# Swaps at a nanobody's interface with ribonuclease P protein

A phenylalanine on one of the target's helices sits at the center of this site, touched by all three binding loops (CDRs) of the starting nanobody. The target is the ribonuclease P protein component from an unclassified Oleiphilus.

Target sequence: MYSSFKFPKSTRLLKSSDYSDVFESVDIRVSSKHYLMLTRSLNNSDSRLGIIVAKKNVKLAVQRNRIKRLLRESFRTKRSSLPNLDIIVLAKKGADLSSSKECTQELDYLWRKLVRKTSQNKSDKKTKSARTS

Starting nanobody: QVQLVESGGGLVQAGGSLRLSCTASGRTLDDYIVAWFRQAPGKERDRVSAILVFASLPWYHDSVKGRFTISRDNAKNTVYLQMNSLKPEDTAVYYCAARNVWEGPGFGEYKYWGQGTQVTVSS

A model of the two together, with the target as the first chain:
């Protein structure tokens, strides 16, 4: 199957309204020590990523840019397993204190939680399990 | 533990403007989503606009997009709703509400509410 690992515009939340539409209708929420993911399910569209790394929470611009880059790279790896989601990731205070390796591990954990919750929503008939804990 | 006080309501002719203010005490609004709701008689309370304060990220209901602007002033611990091109259907009691962004989903249930301010738009 032909999938692109680069979706410059189609894989990004670009407008303020793109971000706020997720806040309007959050379907799945997953959280960790340093990140919050809010997601909205979409019909018949590819997953898109929005990132919020506020100066209040991460003071140094170099660290904000590092976190954004790590988030984008991590999303590109997982995007094919997350069809039909708009995803906002918010960095909490202290996210810049983690190494890049620790950040990537924390994001992998979050993506796995998100995938599991997405799979549960799609599997609504035969076997409903408590896989969300 | 957060108290919200609205101001700026009143009577205005269609096409006019008003600016609502929501001033908080008790805590700063930095980690909060602050929303404006409105309720006309016999209607449910609807969310009109919201802002994730630390990110200055606004949301607008389709019925007010392009006419209303939400903003904040951190020094005054205040959120504003600038309402332009007002219509009779904008007539309602407007409420300011707040919730901590890190608790629950995005624009979900709001814990703190102001008393409301009446906005009346005459034709």
């Amino acid at each position: 199957m032909y999938s692109s690992f680069k979706f410059p515009k189609s894989t990004r939340l670009l407008k303020s309204s793109d971000y706020s539409d997720v806040f309007e209708s959050v379907d799945i929420r997953v959280s960790s020590k340093h990140y919050l993911m809010l997601t909205r399910s979409l019909n018949n569209s590819d997953s898109r990523l929005g990132i919020i790394v506020a100066k209040k929470n991460v003071k140094l611009a170099v660290q904000r840019n590092r976190i954004k880059r790590l988030l984008r790279e991590s999303f590109r790896t997982k995007r094919s397993s997350l069809p039909n989601l708009d995803i906002i990731v918010l960095a909490k205070k202290g996210a810049d204190l983690s190494s890049s390796k620790e950040c990537t591990q924390e994001l992998d954990y979050l993506w796995r939680k998100l995938v599991r919750k997405t799979s549960q929503n799609k599997s609504d008939k035969k076997t409903k399990s408590a896989r969300t804990s | 533990q957060v108290q919200l006080v609205e101001s700026g309501g009143g009577l205005v002719q269609a096409g006019g403007s008003l600016r609502l203010s929501c001033t908080a005490s008790g805590r700063t609004l930095d980690d909060y989503i602050v929303a404006w709701f409105r309720q006309a008689p016999g209607k449910e309370r609807d969310r009109v606009s919201a802002i994730l304060v630390f990110a200055s990220l606004p949301w607008y209901h389709d019925s007010v997009k392009g006419r209303f602007t939400i903003s904040r002033d951190n020094a005054k611990n205040t959120v504003y709703l600038q309402m332009n091109s007002l219509k009779p259907e904008d007539t309602a009691v407007y409420y300011c509400a707040a919730r901590n962004v890190w608790e629950g989903p995005g624009f979900g249930e709001y814990k703190y509410w102001g008393q409301g301010t009446q906005v009346t738009v005459s034709s």

Every structure and outcome here is computed, and none comes from a bench measurement.

That central residue, target Phe23, meets binder Ile33, Leu52, Leu57 and Phe107. Next to it, target Glu24 pairs with binder Arg47 and Trp59. CDR1 reaches target Lys56, and the CDR3 backbone hydrogen-bonds to target Arg29. Each trial is built on, and compared with, the best design so far, called the parent.

## Trial 1: D30W+W59Q+F107L

What D30W+W59Q+F107L produces is far weaker predicted binding. In the parent, binder Asp30 rests on target Lys56, and binder Trp59 covers target Ser20 and hydrogen-bonds to Glu24. Binder Phe107 lies against target Phe23 and Glu24.

The variant cannot be placed reliably on the target. Losing two aromatic rings near the center is a plausible cause, but the swaps cannot be separated. The parent stays.

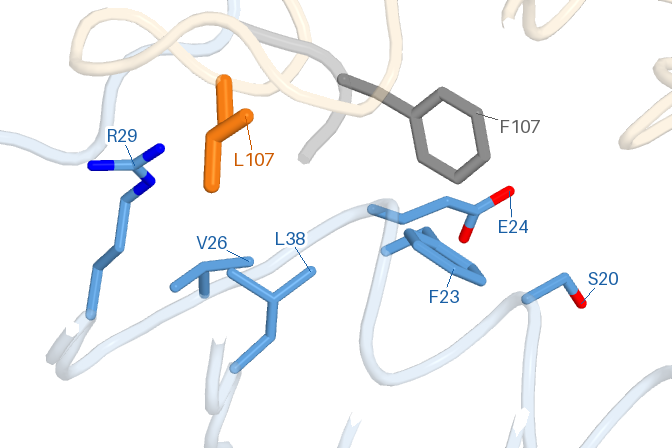
F107L, with the old side chain in gray, the new one in orange and target residues including Phe23, Glu24 and Val26 in blue. Each close-up shows one of several predicted models, with close polar atoms joined by dashes; only those that persist from model to model count as bonds in the text.

## Trial 2: L52A+G104P+F107E

What L52A+G104P+F107E does, basically, is reduce predicted binding. Binder Ala52 still touches target Phe23, while binder Pro104 leans on target Arg29 without glycine's backbone hydrogen bond. Binder Glu107 keeps none of the phenylalanine's contacts.

A carboxylate probably suits neither the ring of target Phe23 nor acidic Glu24, though the other swaps may share the blame. New contacts from binder Phe54 and Arg99 do not make up the loss, and the swaps are dropped.

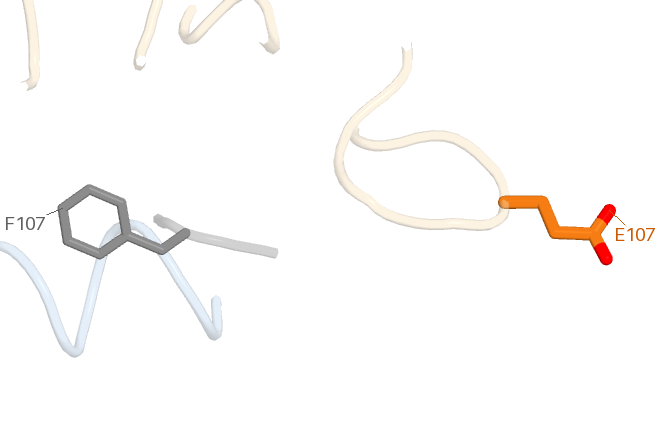
F107E, with the old binder laid onto the new pose and no target residue near enough to draw.

## Trial 3: D30E+L52Q

For D30E+L52Q against the target, the prediction is strongly unfavorable. The parent's Asp30 touches target Lys56 and its Leu52 touches target Phe23, but the variant has no dependable pose to compare. D30E preserves the charge, so a polar glutamine beside the target's ring is the likelier problem. The parent stays.

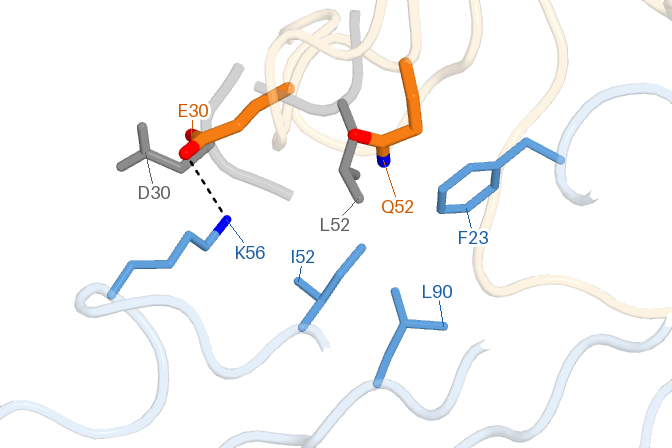
L52Q and D30E, with target Phe23, Ile52, Lys56 and Leu90.

## Trial 4: E103A

Given E103A, the variant is expected to surpass the parent in binding the target. Glu103 in CDR3 only grazes target Arg29, whereas Ala103 makes a backbone hydrogen bond to it, and binder Gly104 loses its own.

The pose shifts. Binder Arg99 gains a hydrogen bond to the backbone of target Phe23, binder Phe107 moves from target Phe23 to Arg29, and binder Pro58 switches its backbone bond from target Ser16 to Ser20. Glutamate looks like a natural partner for arginine, yet a small side chain seems to let the loop settle better. This variant becomes the parent.

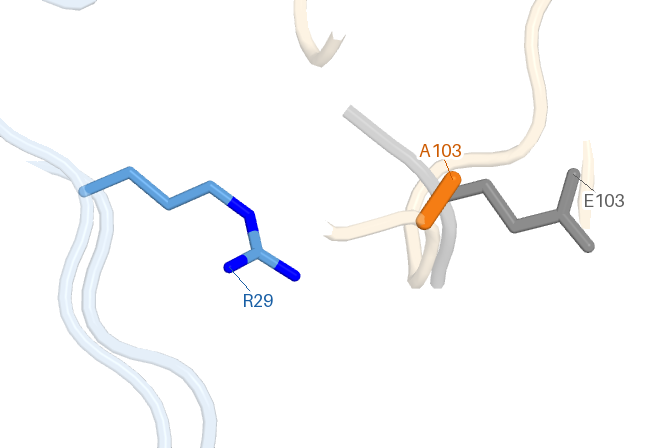
E103A, with target Arg29.

## Trial 5: L52F+F54N+G104A

With L52F+F54N+G104A present, the binder's hold is predicted to loosen sharply. In the parent's CDR2, Leu52 meets target Phe23, and Phe54 covers target Ile52, Ala54, Lys56 and Leu90. Binder Gly104 only brushes target Arg29.

No trustworthy pose emerges. Asparagine may cover that largely nonpolar patch poorly, and a ring at binder position 52 may crowd it. Nothing carries forward.

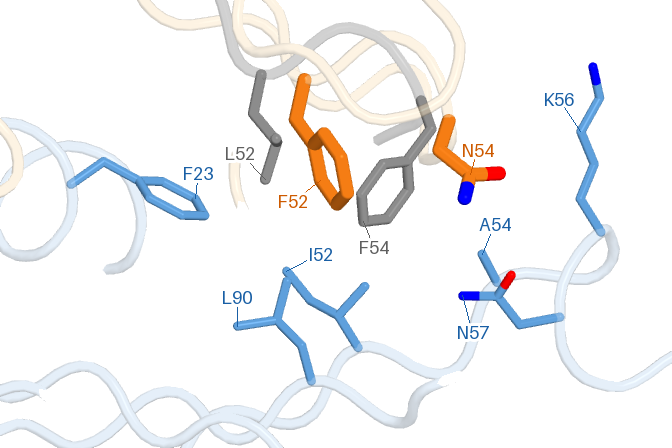
F54N and L52F, with target residues including Phe23, Ile52, Ala54 and Leu90.

## Trial 6: D31E+I33M+G104S

Due to D31E+I33M+G104S, the modelled interaction is severely undermined. In the parent, Asp31 forms a salt bridge with target Lys56, Ile33 sits against target Phe23, and Gly104 skims target Arg29. Both CDR1 swaps lengthen a side chain and could spoil a close fit, but the variant's placement is too uncertain to tell. The parent stays.

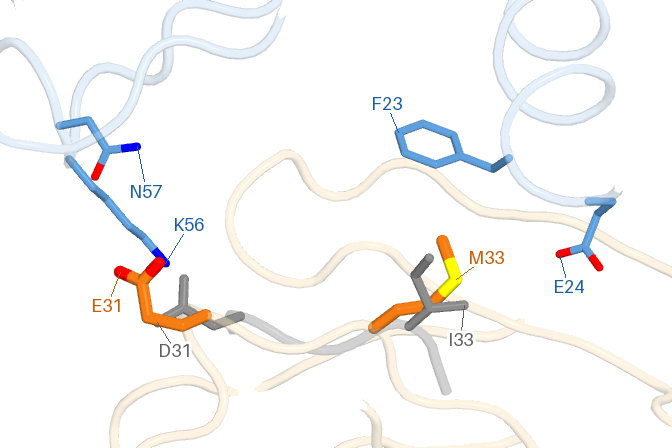
I33M and D31E, with target Phe23, Glu24, Lys56 and Asn57.

## Trial 7: I33T+G108L

What I33T+G108L produces is weaker predicted binding. Binder Thr33 scarcely reaches target Phe23 and Glu24, whereas isoleucine packs against the ring. In CDR3, Leu108 gains a contact with target Val26 that glycine lacks. Lost nonpolar packing at the center may outweigh that gain. Neither swap is kept.

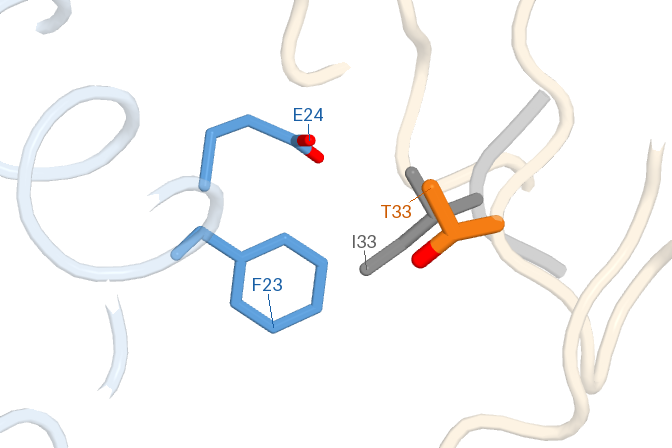
I33T, with target Phe23 and Glu24.

## Trial 8: F54M+G108Y

What F54M+G108Y does is boost predicted binding. Binder Met54 keeps the contacts with target Ile52, Ala54 and Leu90 but gives up Lys56. Binder Tyr108, replacing a glycine with no lasting contact, lies against target Val26 and Ser129 and hydrogen-bonds to the Val26 backbone.

The tyrosine's added surface could explain the gain, although this trial cannot divide the credit. Both swaps enter the parent.

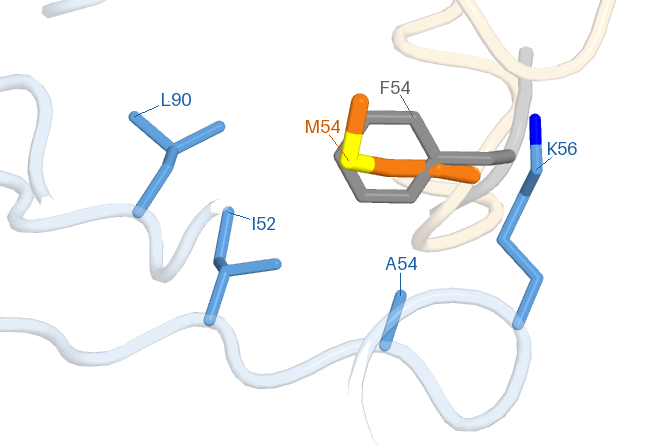
F54M, with target Ile52, Ala54, Lys56 and Leu90.

## Trial 9: T28S+D30L+G104V

For T28S+D30L+G104V against the target, the prediction is essentially no effect. Binder Ser28 loses threonine's faint touch on target Lys56, while binder Leu30 rests on that lysine as aspartate does. Binder Val104, like glycine, only grazes target Arg29. These peripheral contacts change little, and the parent stays.

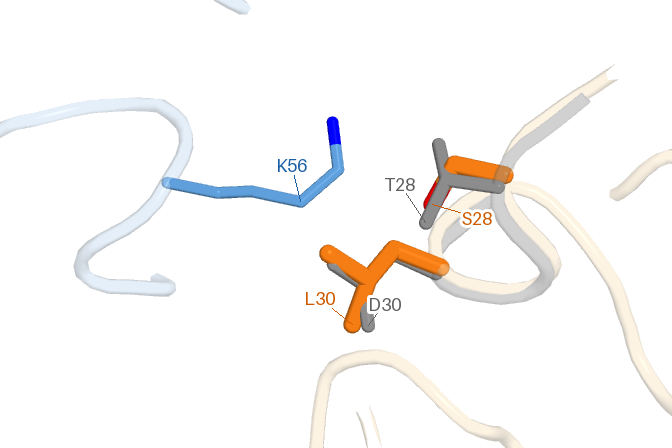
D30L and T28S, with target Lys56.

## Trial 10: S56N+G104V+P105K

Given S56N+G104V+P105K, the variant is expected to bind better than the parent. Binder positions 56 in CDR2 and 105 in CDR3 make no consistent contact before or after, and Val104 stays marginal to target Arg29. Their own contacts do not explain the gain.

Elsewhere, binder Phe107 returns from target Arg29 to Phe23, and binder Pro58 bonds to target Ser16 again. Binder Tyr108 gains packing against target Glu24 as binder Trp59 loses it. An indirect effect on loop shape is possible. All three swaps carry forward.

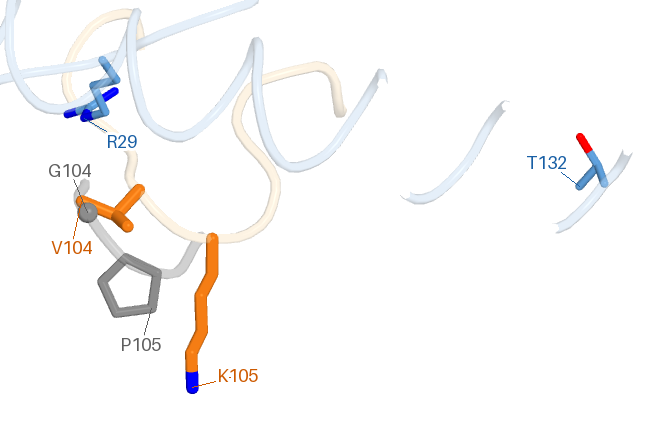
G104V and P105K, with target Arg29 and Thr132.

## Trial 11: D30Q+L52F

Provided D30Q+L52F is present, the binder's hold is predicted to loosen greatly. Binder Gln30 keeps the contact with target Lys56. Binder Phe52 still meets target Phe23 but also reaches Ile52 and Leu90, both of which binder Met54 loses. Binder Phe107 leaves target Phe23.

The larger ring appears to gain its contacts by displacing its neighbors, though it is not tested alone. The parent stays.

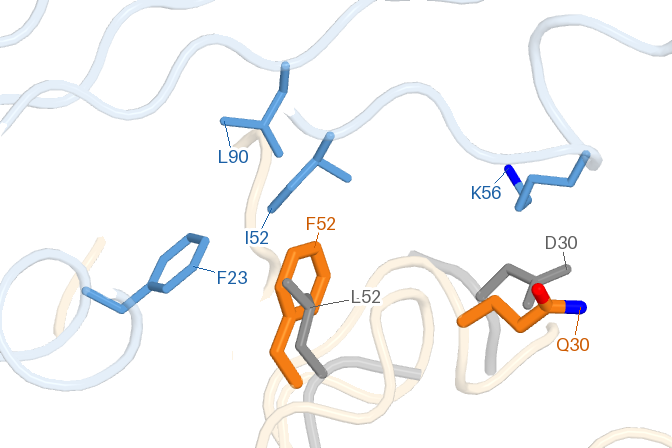
L52F and D30Q, with target Phe23, Ile52, Lys56 and Leu90.

## Trial 12: D30L

With D30L, the modelled interaction is essentially undisturbed. Leucine and aspartate at this CDR1 position both rest on target Lys56, suggesting that the contact needs no negative charge. The parent keeps Asp30.

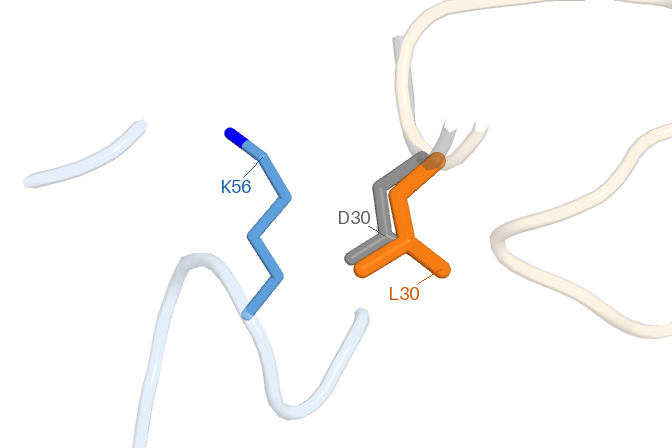
D30L, with target Lys56.

## Trial 13: Y108F

What Y108F produces is nearly unaltered predicted binding. Binder Phe108 loses the hydrogen bond to the target's Val26 backbone but lies across Glu24, Ser25 and Val26, and binder Trp59 regains packing against target Glu24. The hydroxyl appears dispensable. The parent keeps Tyr108.

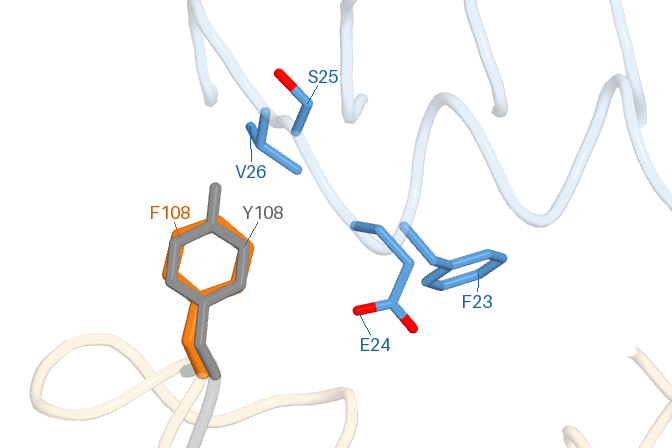
Y108F, with target Phe23, Glu24, Ser25 and Val26.

## Trial 14: Y108G

What Y108G does is reduce predicted binding. Binder Gly108 loses tyrosine's contacts with target Glu24, Ser25 and Val26. In CDR2, Met54 also comes away from target Ile52 and Leu90, and binder Ala55 from target Ile52.

Read alongside Y108F, this points to the ring as the useful part, perhaps because it helps seat the whole binder. The parent stays.

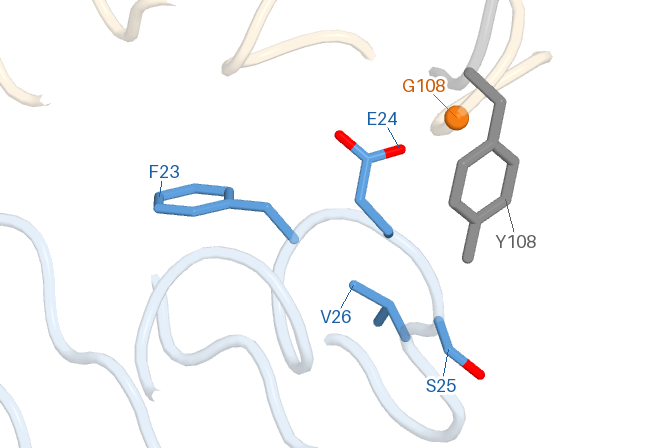
Y108G, with target Phe23, Glu24, Ser25 and Val26.

## Trial 15: D30S

For D30S against the target, the prediction is little or no effect. Binder Ser30 maintains the contact with target Lys56, so a small polar side chain appears to serve as well as aspartate or leucine. The swap is not kept.

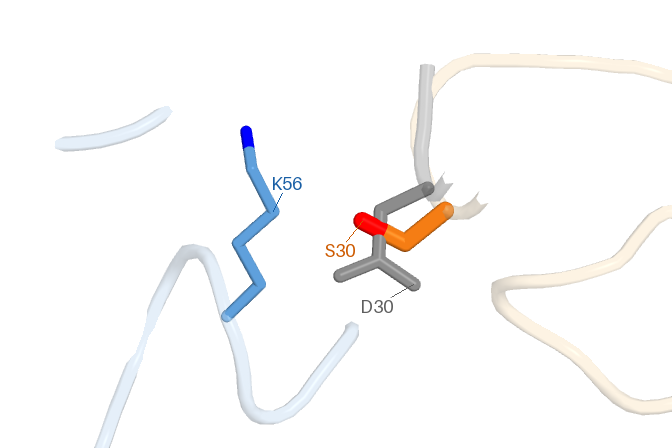
D30S, with target Lys56.

## The resulting design

The best design comes from trial 10 and carries F54M+S56N+E103A+G104V+P105K+G108Y. It is predicted to bind far better than the starting nanobody, and its interface is modelled with confidence.

Final sequence: QVQLVESGGGLVQAGGSLRLSCTASGRTLDDYIVAWFRQAPGKERDRVSAILVMANLPWYHDSVKGRFTISRDNAKNTVYLQMNSLKPEDTAVYYCAARNVWAVKGFYEYKYWGQGTQVTVSS

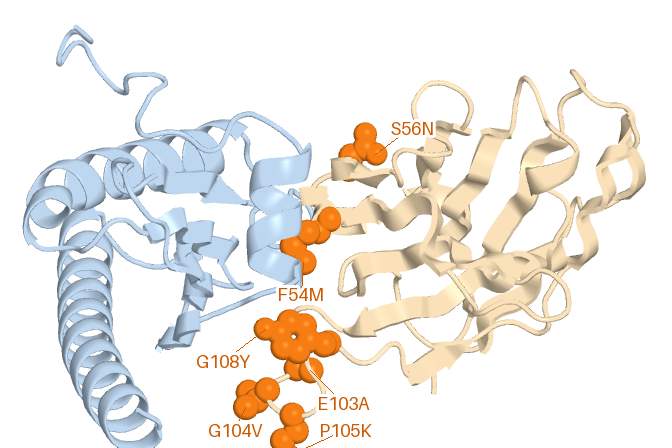
The final complex, with the target in pale blue, the binder in pale orange and the side chains that differ from the start as orange spheres.

## What this target wants

The predictions favor a nonpolar collar around target Phe23, formed by binder Ile33, Leu52, Val101 and Phe107. Beside it, they favor an aromatic ring at binder position 108, either tyrosine or phenylalanine, lying along target Glu24 to Val26. At binder position 54, a sizeable nonpolar side chain such as methionine covers target Ile52, Ala54 and Leu90. At binder position 103, alanine is preferred to glutamate, with the backbone bonding to target Arg29.

Binder Arg47 and Arg99 form salt bridges with target Glu24, and binder Trp102 covers target Leu36, Leu90 and Lys92, though no trial tests these three. Binder position 30 accepts aspartate, leucine or serine.

The predictions argue against glycine at binder position 108. On the less direct evidence of combined swaps, they also discourage shrinking, enlarging or adding polarity to binder Leu52, replacing binder Ile33 or Phe107, and putting a small polar residue at binder position 54.